Researcher: The target is a ChrB C-terminal domain-containing protein from Pseudomonadota.

Target sequence: MLSPGEPQAVDGAIALLDRASYQARTWATRRHLWVDRAASAWLIKRFIDPQASFLWLDSPADCPADALGFDFDLATFTHIGDRVMFEVLRASFGVGNDKGLMGLGAMVHALDVGGSFVPEAAGFEAMLGGVRQRVADDDHLMREIGAVLDSLYLHFSGESQPARGKNKEIT

Starting minibinder: NNKGLSKEEQKIERMIKILRTMAFLTRKFLRRAKAPGNTAEEILLDLKELIAALKRYEAEFIKVAQ

This is the structural model for those sequences.
């Protein structure tokens, strides 16, 4: 039995995980993706587990025992304190120092819980809303929104670059 | 004494963090419910998940307060 005062998940430190132990896994979250879940799935596929498979659950009870759940009640990964799922995953897997991921994280946080102004946020939310209403399922959603997130990642990665350098890469 | 706080002040600080987390989850629920294309059934499912989580945080709050 743990004594009173043992670390609790509420606002505790986020333990660093070994990415090598999380390869080629099945990751699962609630279907009907919105900002944080979509960005988190993108982060998993691009930076954590490039061979990830995703399940979009009708209910948390449908999560297979051997799947890595995220962003639902009692999932393997859930919020810690006031950090959204994207922020928790960035910190847990040691990808938090990437400038592009910091910019995406700020955007996701502002959309998910408010607090700060991120100019790109309203545009992303509008595009996600349009895509969500147009596509048949979350697999199709992730194909379209994944490309948008790829583009925003590059955008946030280059914000401090000279304008000349940005034009060169575009052209 | 950790960080200059009495044991009672440390306990209260943890209780406040739990409340802040519960408020955070409620704010996420509200903003997610506003997403275009949601159905009432989906919002109800999200509410049921929120309530289940809040009940567990209530239990943790009571434990910390003891």
């Amino acid at each position: 039995m743990l004594s009173p005062g043992e670390p609790q998940a509420v606002d505790g430190a986020i333990a660093l995980l070994d990415r090598a132990s999380y390869q080629a896994r099945t990751w699962a979250t609630r279907r009907h993706l919105w900002v944080d879940r979509a960005a988190s799935a993108w982060l998993i596929k691009r930076f954590i587990d490039p061979q990830a498979s995703f399940l979009w659950l009708d209910s948390p009870a449908d999560c297979p025992a051997d799947a890595l759940g995220f962003d639902f009640d009692l999932a393997t990964f859930t919020h810690i304190g006031d950090r959204v799922m994207f922020e928790v995953l960035r910190a847990s897997f040691g990808v938090g120092n990437d400038k592009g991921l910091m910019g995406l994280g700020a955007m996701v946080h502002a959309l998910d819980v408010g607090g700060s102004f991120v100019p790109e946020a309203a545009g992303f939310e509008a595009m996600l809303g349009g895509v969500r209403q147009r596509v048949a399922d979350d697999d199709h959603l992730m194909r379209e929104i994944g490309a948008v997130l790829d583009s925003l990642y590059l955008h946030f990665s280059g914000e401090s670059q000279p304008a000349r350098g940005k034009n060169k890469e575009i052209t | 004494n950790n960080k200059g706080l009495s044991k009672e002040e440390q306990k209260i600080e943890r209780m406040i963090k739990i409340l802040r987390t519960m408020a955070f989850l409620t704010r996420k629920f509200l903003r997610r419910a506003k997403a275009p294309g949601n159905t009432a059934e989906e919002i109800l499912l999200d509410l049921k998940e929120l309530i289940a989580a809040l009940k567990r945080y209530e239990a943790e709050f009571i434990k910390v307060a003891q």

Modeller: All structures and binding changes here are computed, not measured.

Researcher: Round one is K28P+E42D. Binder K28 forms salt bridges with target D36 and D71, and E42 engages target R31 and H32. How do you rate the pair?

Modeller: Very harmful to predicted binding, with no reliable docked structure. Proline removes the charge and probably distorts the first helix, though the shorter acid at 42 may contribute.

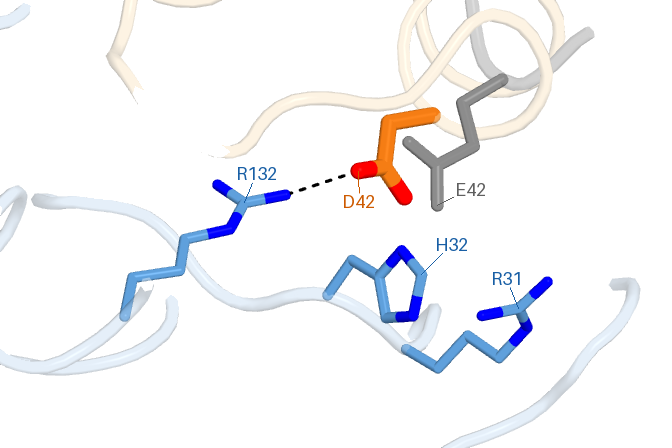
E42D near target R31, H32 and R132, with the old side chain gray, the new one orange and target residues blue. Throughout, dashed lines are the polar contacts of just the one model drawn; a bond that most other predictions lack is treated as absent in the text.

Researcher: Next, F24I+A35I. Binder F24 rests on target H79, D82, R83, V84 and V113, and A35 on target W34. Any binding penalty?

Modeller: Yes, a predicted penalty. I24 keeps only D82 and V113, while I35 adds target R132. Lost packing or a crowded binder loop could be responsible.

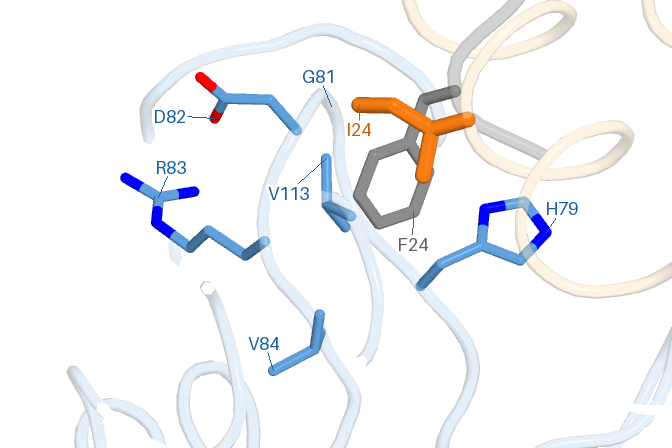
F24I beside target H79, D82, R83 and V113.

Researcher: Would F24I+A35Y, replacing those same residues, be preferred over the working design?

Modeller: No, the working design is predicted to bind far better, and the variant has no dependable placement. Only position 35 differs from the previous round, suggesting tyrosine is too bulky beside target W34.

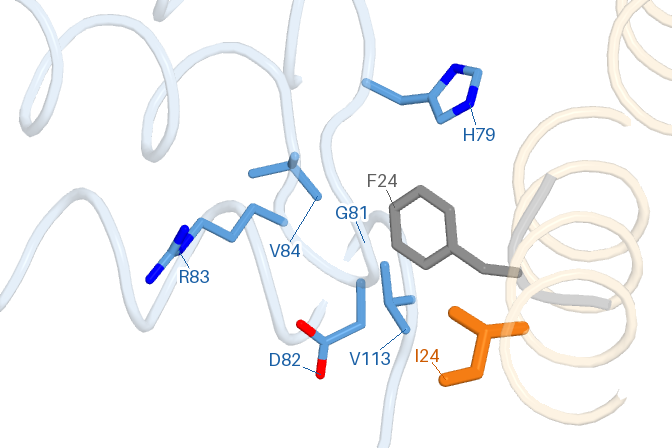
F24I with target H79, D82, V84 and V113.

Researcher: Binder L25 lies against target H79, and L45 against target R30. Would L25N+L45K make the complex more or less stable?

Modeller: Much less stable in the model, with no convincing arrangement. Lysine may be repelled by R30, but the effect of N25 cannot be separated out.

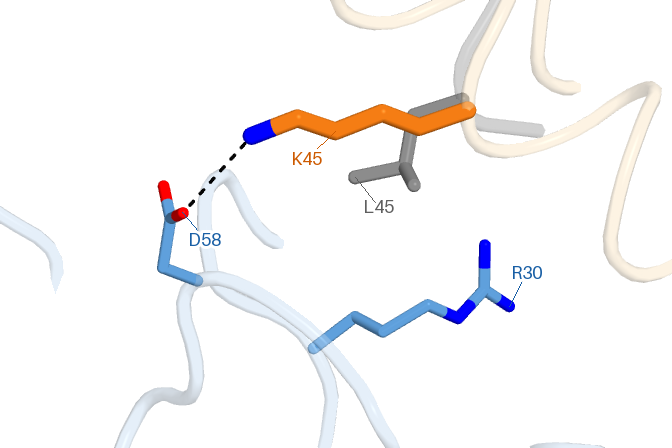
L45K near target R30 and D58.

Researcher: Consider D46S+E60K. Binder D46 forms a salt bridge with target R30, while E60 has no lasting contact. Gain or loss?

Modeller: A predicted loss. S46 hydrogen-bonds to R30, and K60 also stays unengaged. Giving up the charge pair is the likelier cause.

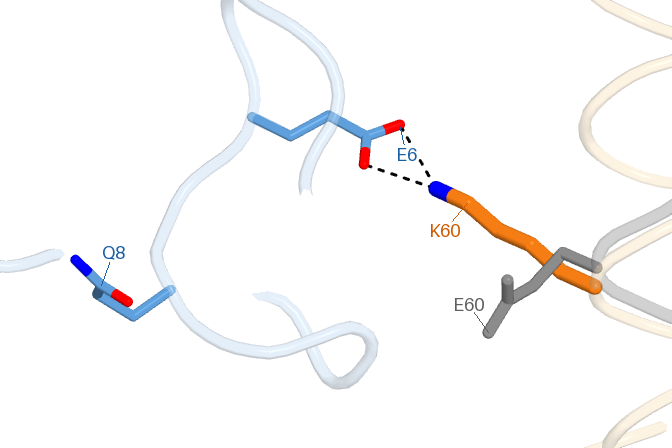
E60K with target E6 and Q8.

Researcher: How do you rate L25T+R32M? Binder L25 touches target H79, and R32 sits near the like-charged target R37.

Modeller: Very harmful, by prediction. Removing repulsion ought to help, but no trustworthy complex emerges, so contacts cannot explain the result.

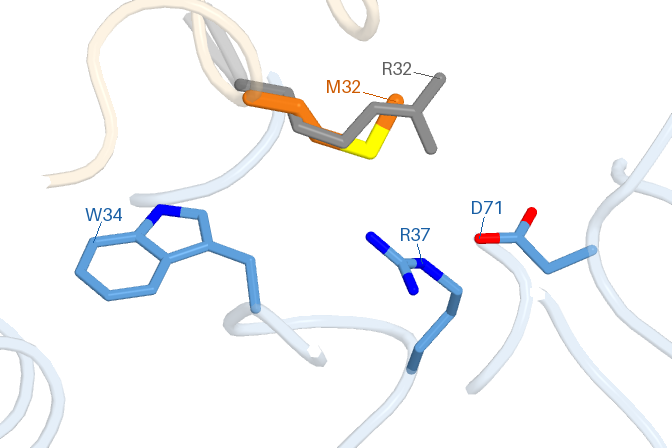
R32M near target W34, R37 and D71.

Researcher: F24V+R32N changes the binder ring spanning target H79, D82, R83, V84 and V113, and that same arginine near target R37. Any penalty?

Modeller: None; it is a predicted bonus and becomes the working design. V24 keeps D82 and V113, while N32 meets target W34 and hydrogen-bonds to target D112. Binder T21 gains a bond to the target G81 backbone, although Y57 leaves H79. Trading repulsion for a hydrogen bond plausibly helps, but neither mutation is isolated.

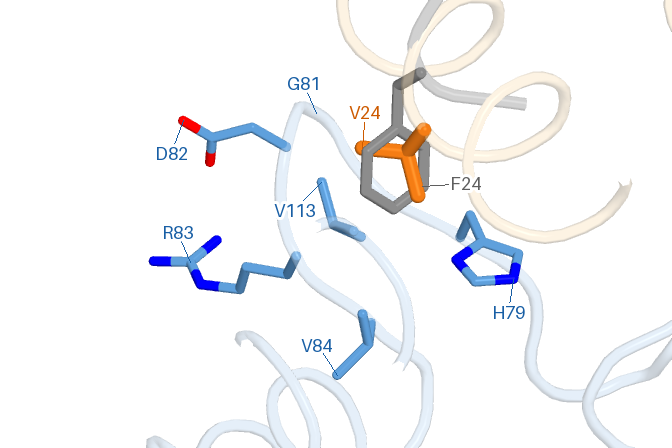
F24V beside target H79, D82, R83 and V113.

Researcher: Binder K17 now only grazes target I80 and G81. Would K17E be preferred?

Modeller: Yes, it is expected to bind better and is carried forward. E17 settles against G81 and forms a salt bridge with target R83. Matching that positive charge apparently outweighs a lost bridge between binder K28 and target D112.

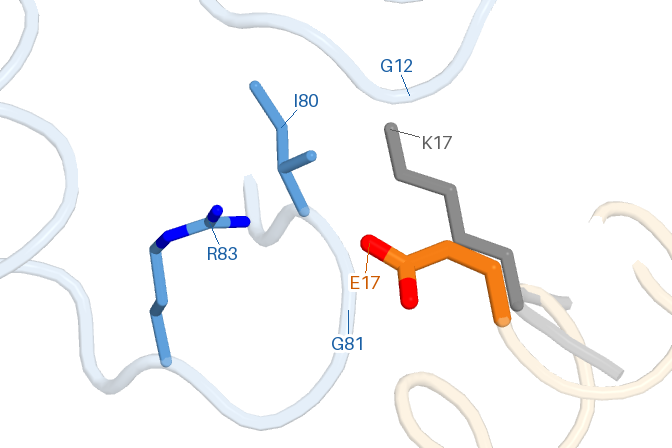
K17E near target I80, G81 and R83.

Researcher: Binder A35 still touches target W34. With A35L, is the complex more or less stable?

Modeller: Much less stable, as computed. Leucine touches W34 and target R132, but binder N32 and P36 both lose W34, and binder R31 loses its bond to target A110. As with the other large replacements here, bulk seems to push the neighbours away.

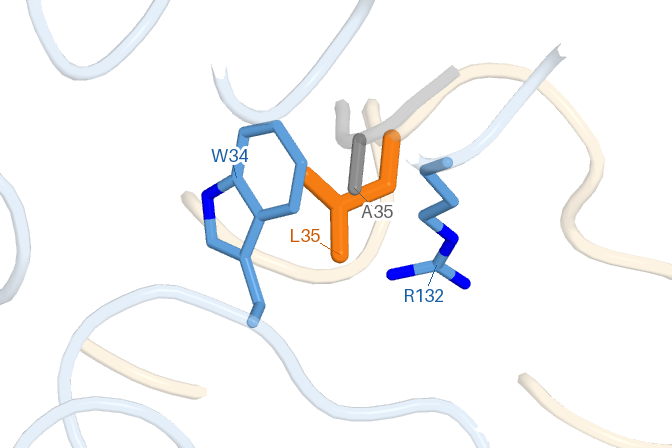
A35L with target W34 and R132.

Researcher: Binder N32 contacts target W34 and hydrogen-bonds to D112. Is N32D a gain or a loss?

Modeller: A large predicted loss. Aspartate keeps W34 but puts a negative charge beside D112, and the salt bridges of binder E17 and E49 disappear. With target R37 and D112 both nearby, either charge probably meets repulsion here.

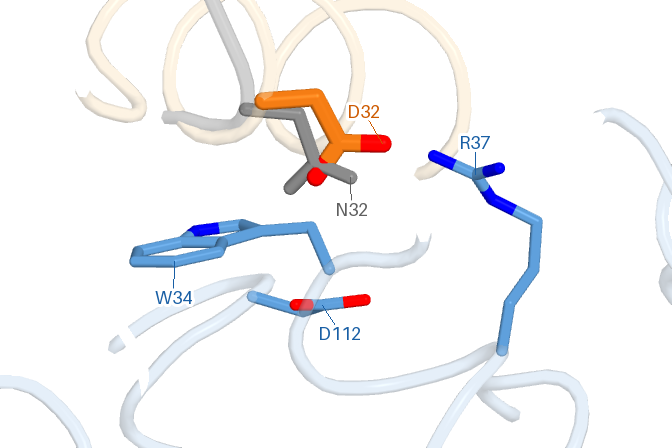
N32D among target W34, R37 and D112.

Researcher: Rate L25A+A52Q. Binder L25 leans on target H79, and A52 just brushes target D73.

Modeller: Harmful, the prediction says, though less severely. A25 hardly reaches H79, and Q52 does little with D73. Binder V24 picks up H79, but that may not replace the contact from position 25.

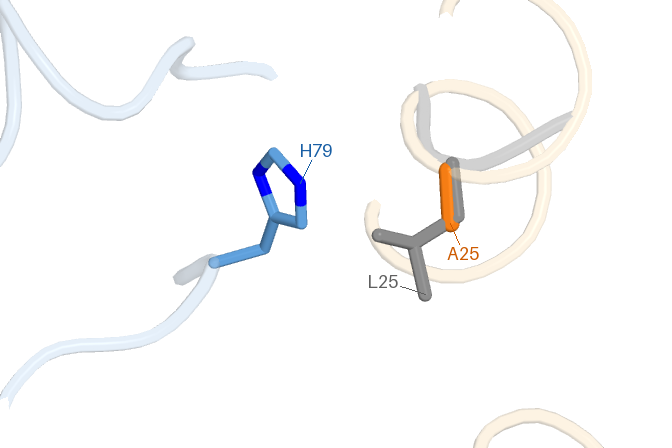
L25A beside target H79.

Researcher: Binder E49 pairs with target R30 and bonds to the target D73 backbone, and A53 rests on D73. Any penalty from E49Y+A53N?

Modeller: Yes, in the model. Y49 lies against target R30 and P60 and hydrogen-bonds to S59, while N53 stays on D73. The backbone bond goes, as do the salt bridges of binder E17 and E42, so the larger side chains may shift the binder.

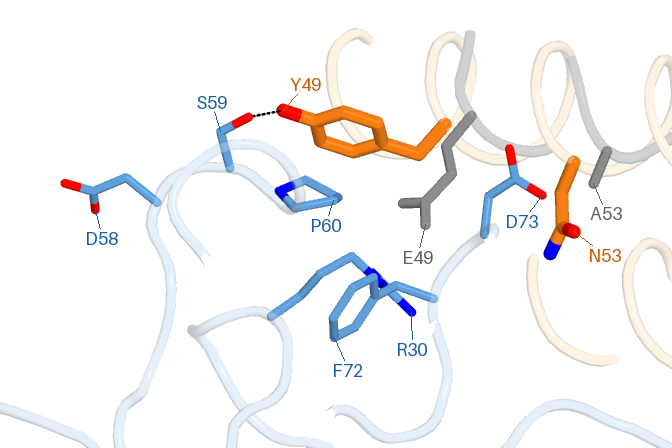
E49Y+A53N with target R30, S59, P60 and D73.

Researcher: Take L25S+E49D, changing the binder leucine on target H79 and the glutamate linking target R30 and D73. Would it be preferred?

Modeller: Yes, predicted binding improves, making this the working design. S25 hydrogen-bonds to H79. D49 gives up the R30 bridge but keeps the backbone bond and nestles against target F72 and D73, while binder A52 closes on D73. Shorter polar side chains may fit more snugly, though the credit cannot be divided.

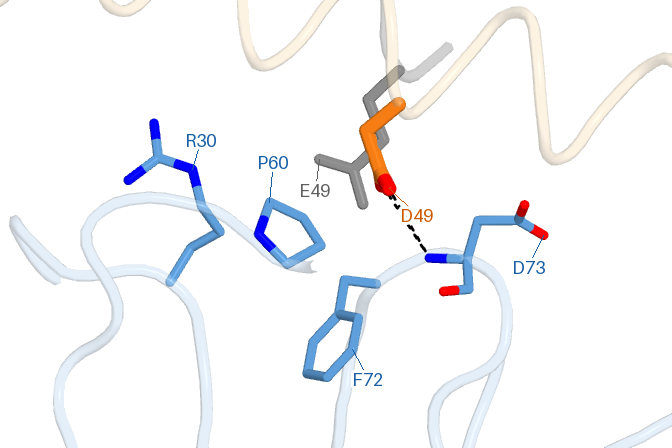
E49D near target R30, F72 and D73.

Researcher: Binder K28 engages target D36, D71, H79 and D112. Binder R31 bonds to the backbone of target A110 and L111 and rests on D112 and V113. Would K28V+R31F make the complex more or less stable?

Modeller: Far less stable by prediction, with no credible binding mode. Hydrophobic side chains cannot supply those salt bridges and hydrogen bonds, which likely anchor the first helix.

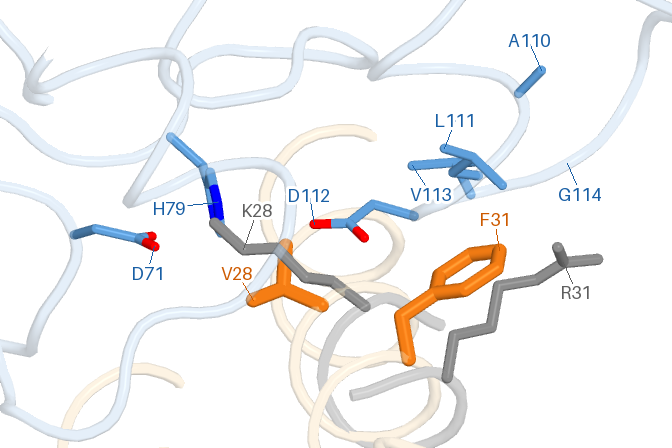
K28V+R31F laid onto the earlier design's pose, near target D71, H79, A110, L111 and D112.

Researcher: Binder R14 has no persistent contact, while D46 pairs with target R30. Is R14N+D46W a gain or a loss?

Modeller: A computed loss. N14 touches target V10 and W46 lies against R30, but the charge pair is gone, as is binder E17's bridge to target R83. Both replacements of D46 accompany losses, suggesting the acid matters, though neither comes alone.

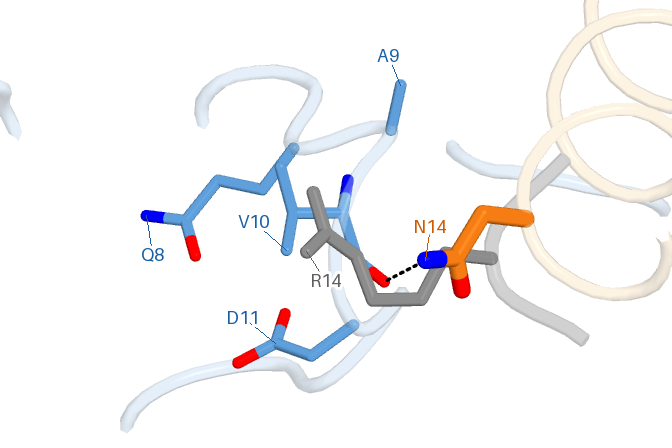
R14N with target Q8, A9, V10 and D11.

Researcher: Rate V24N+R31V. Binder V24 sits on target H79, D82 and V113, and R31 holds the target backbone at A110 and L111.

Modeller: Very harmful to expected binding. N24 hydrogen-bonds to D82 and keeps V113 but loses H79. V31 touches only target D112, and binder E17 disengages. Losing the arginine's backbone bonds is a plausible cause, although the added polarity at 24 may also hurt.

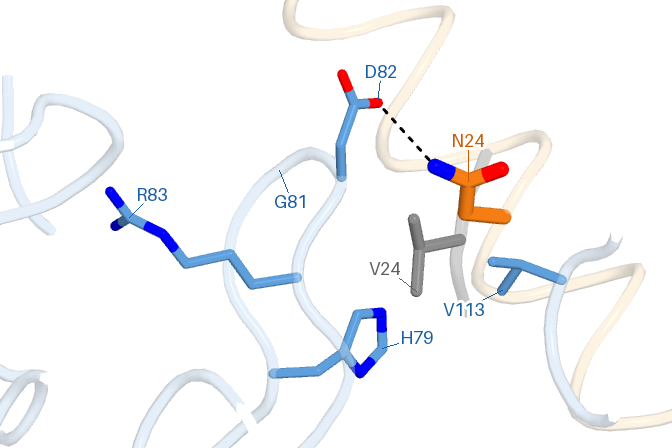
V24N beside target H79, D82 and V113.

Researcher: Which design is best overall?

Modeller: The one carrying K17E+F24V+L25S+R32N+E49D. It is predicted to bind far better than the start, with a confidently modelled interface.

Final sequence: NNKGLSKEEQKIERMIEILRTMAVSTRKFLRNAKAPGNTAEEILLDLKDLIAALKRYEAEFIKVAQ

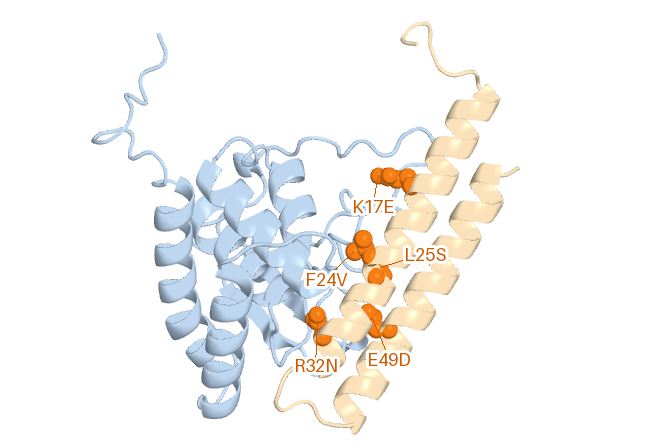
The final complex, target pale blue and binder pale orange, with side chains that differ from the start as orange spheres.

Researcher: What does this target want from a binder?

Modeller: On the first helix, the predictions favor lysine at 28 for target D36 and D71, arginine at 31 for the target A110 and L111 backbone, and glutamate at 17 for target R83. They also favor compact valine at 24 against target V113, serine at 25 for H79, and neutral asparagine at 32 between W34 and D112. In the loop, position 35 does best kept small.

On the second helix, the favored design uses binder E42 for target R31 and H32, L45 and D46 for target R30, and D49 and R56 around target D73.

The predictions argue against a charge at 32, bulk at 35, and removing the charges at 28, 31 or 46. The evidence is most direct for positions 17, 32 and 35, where single mutations isolate the effect; elsewhere it rests on paired mutations and modelled contacts.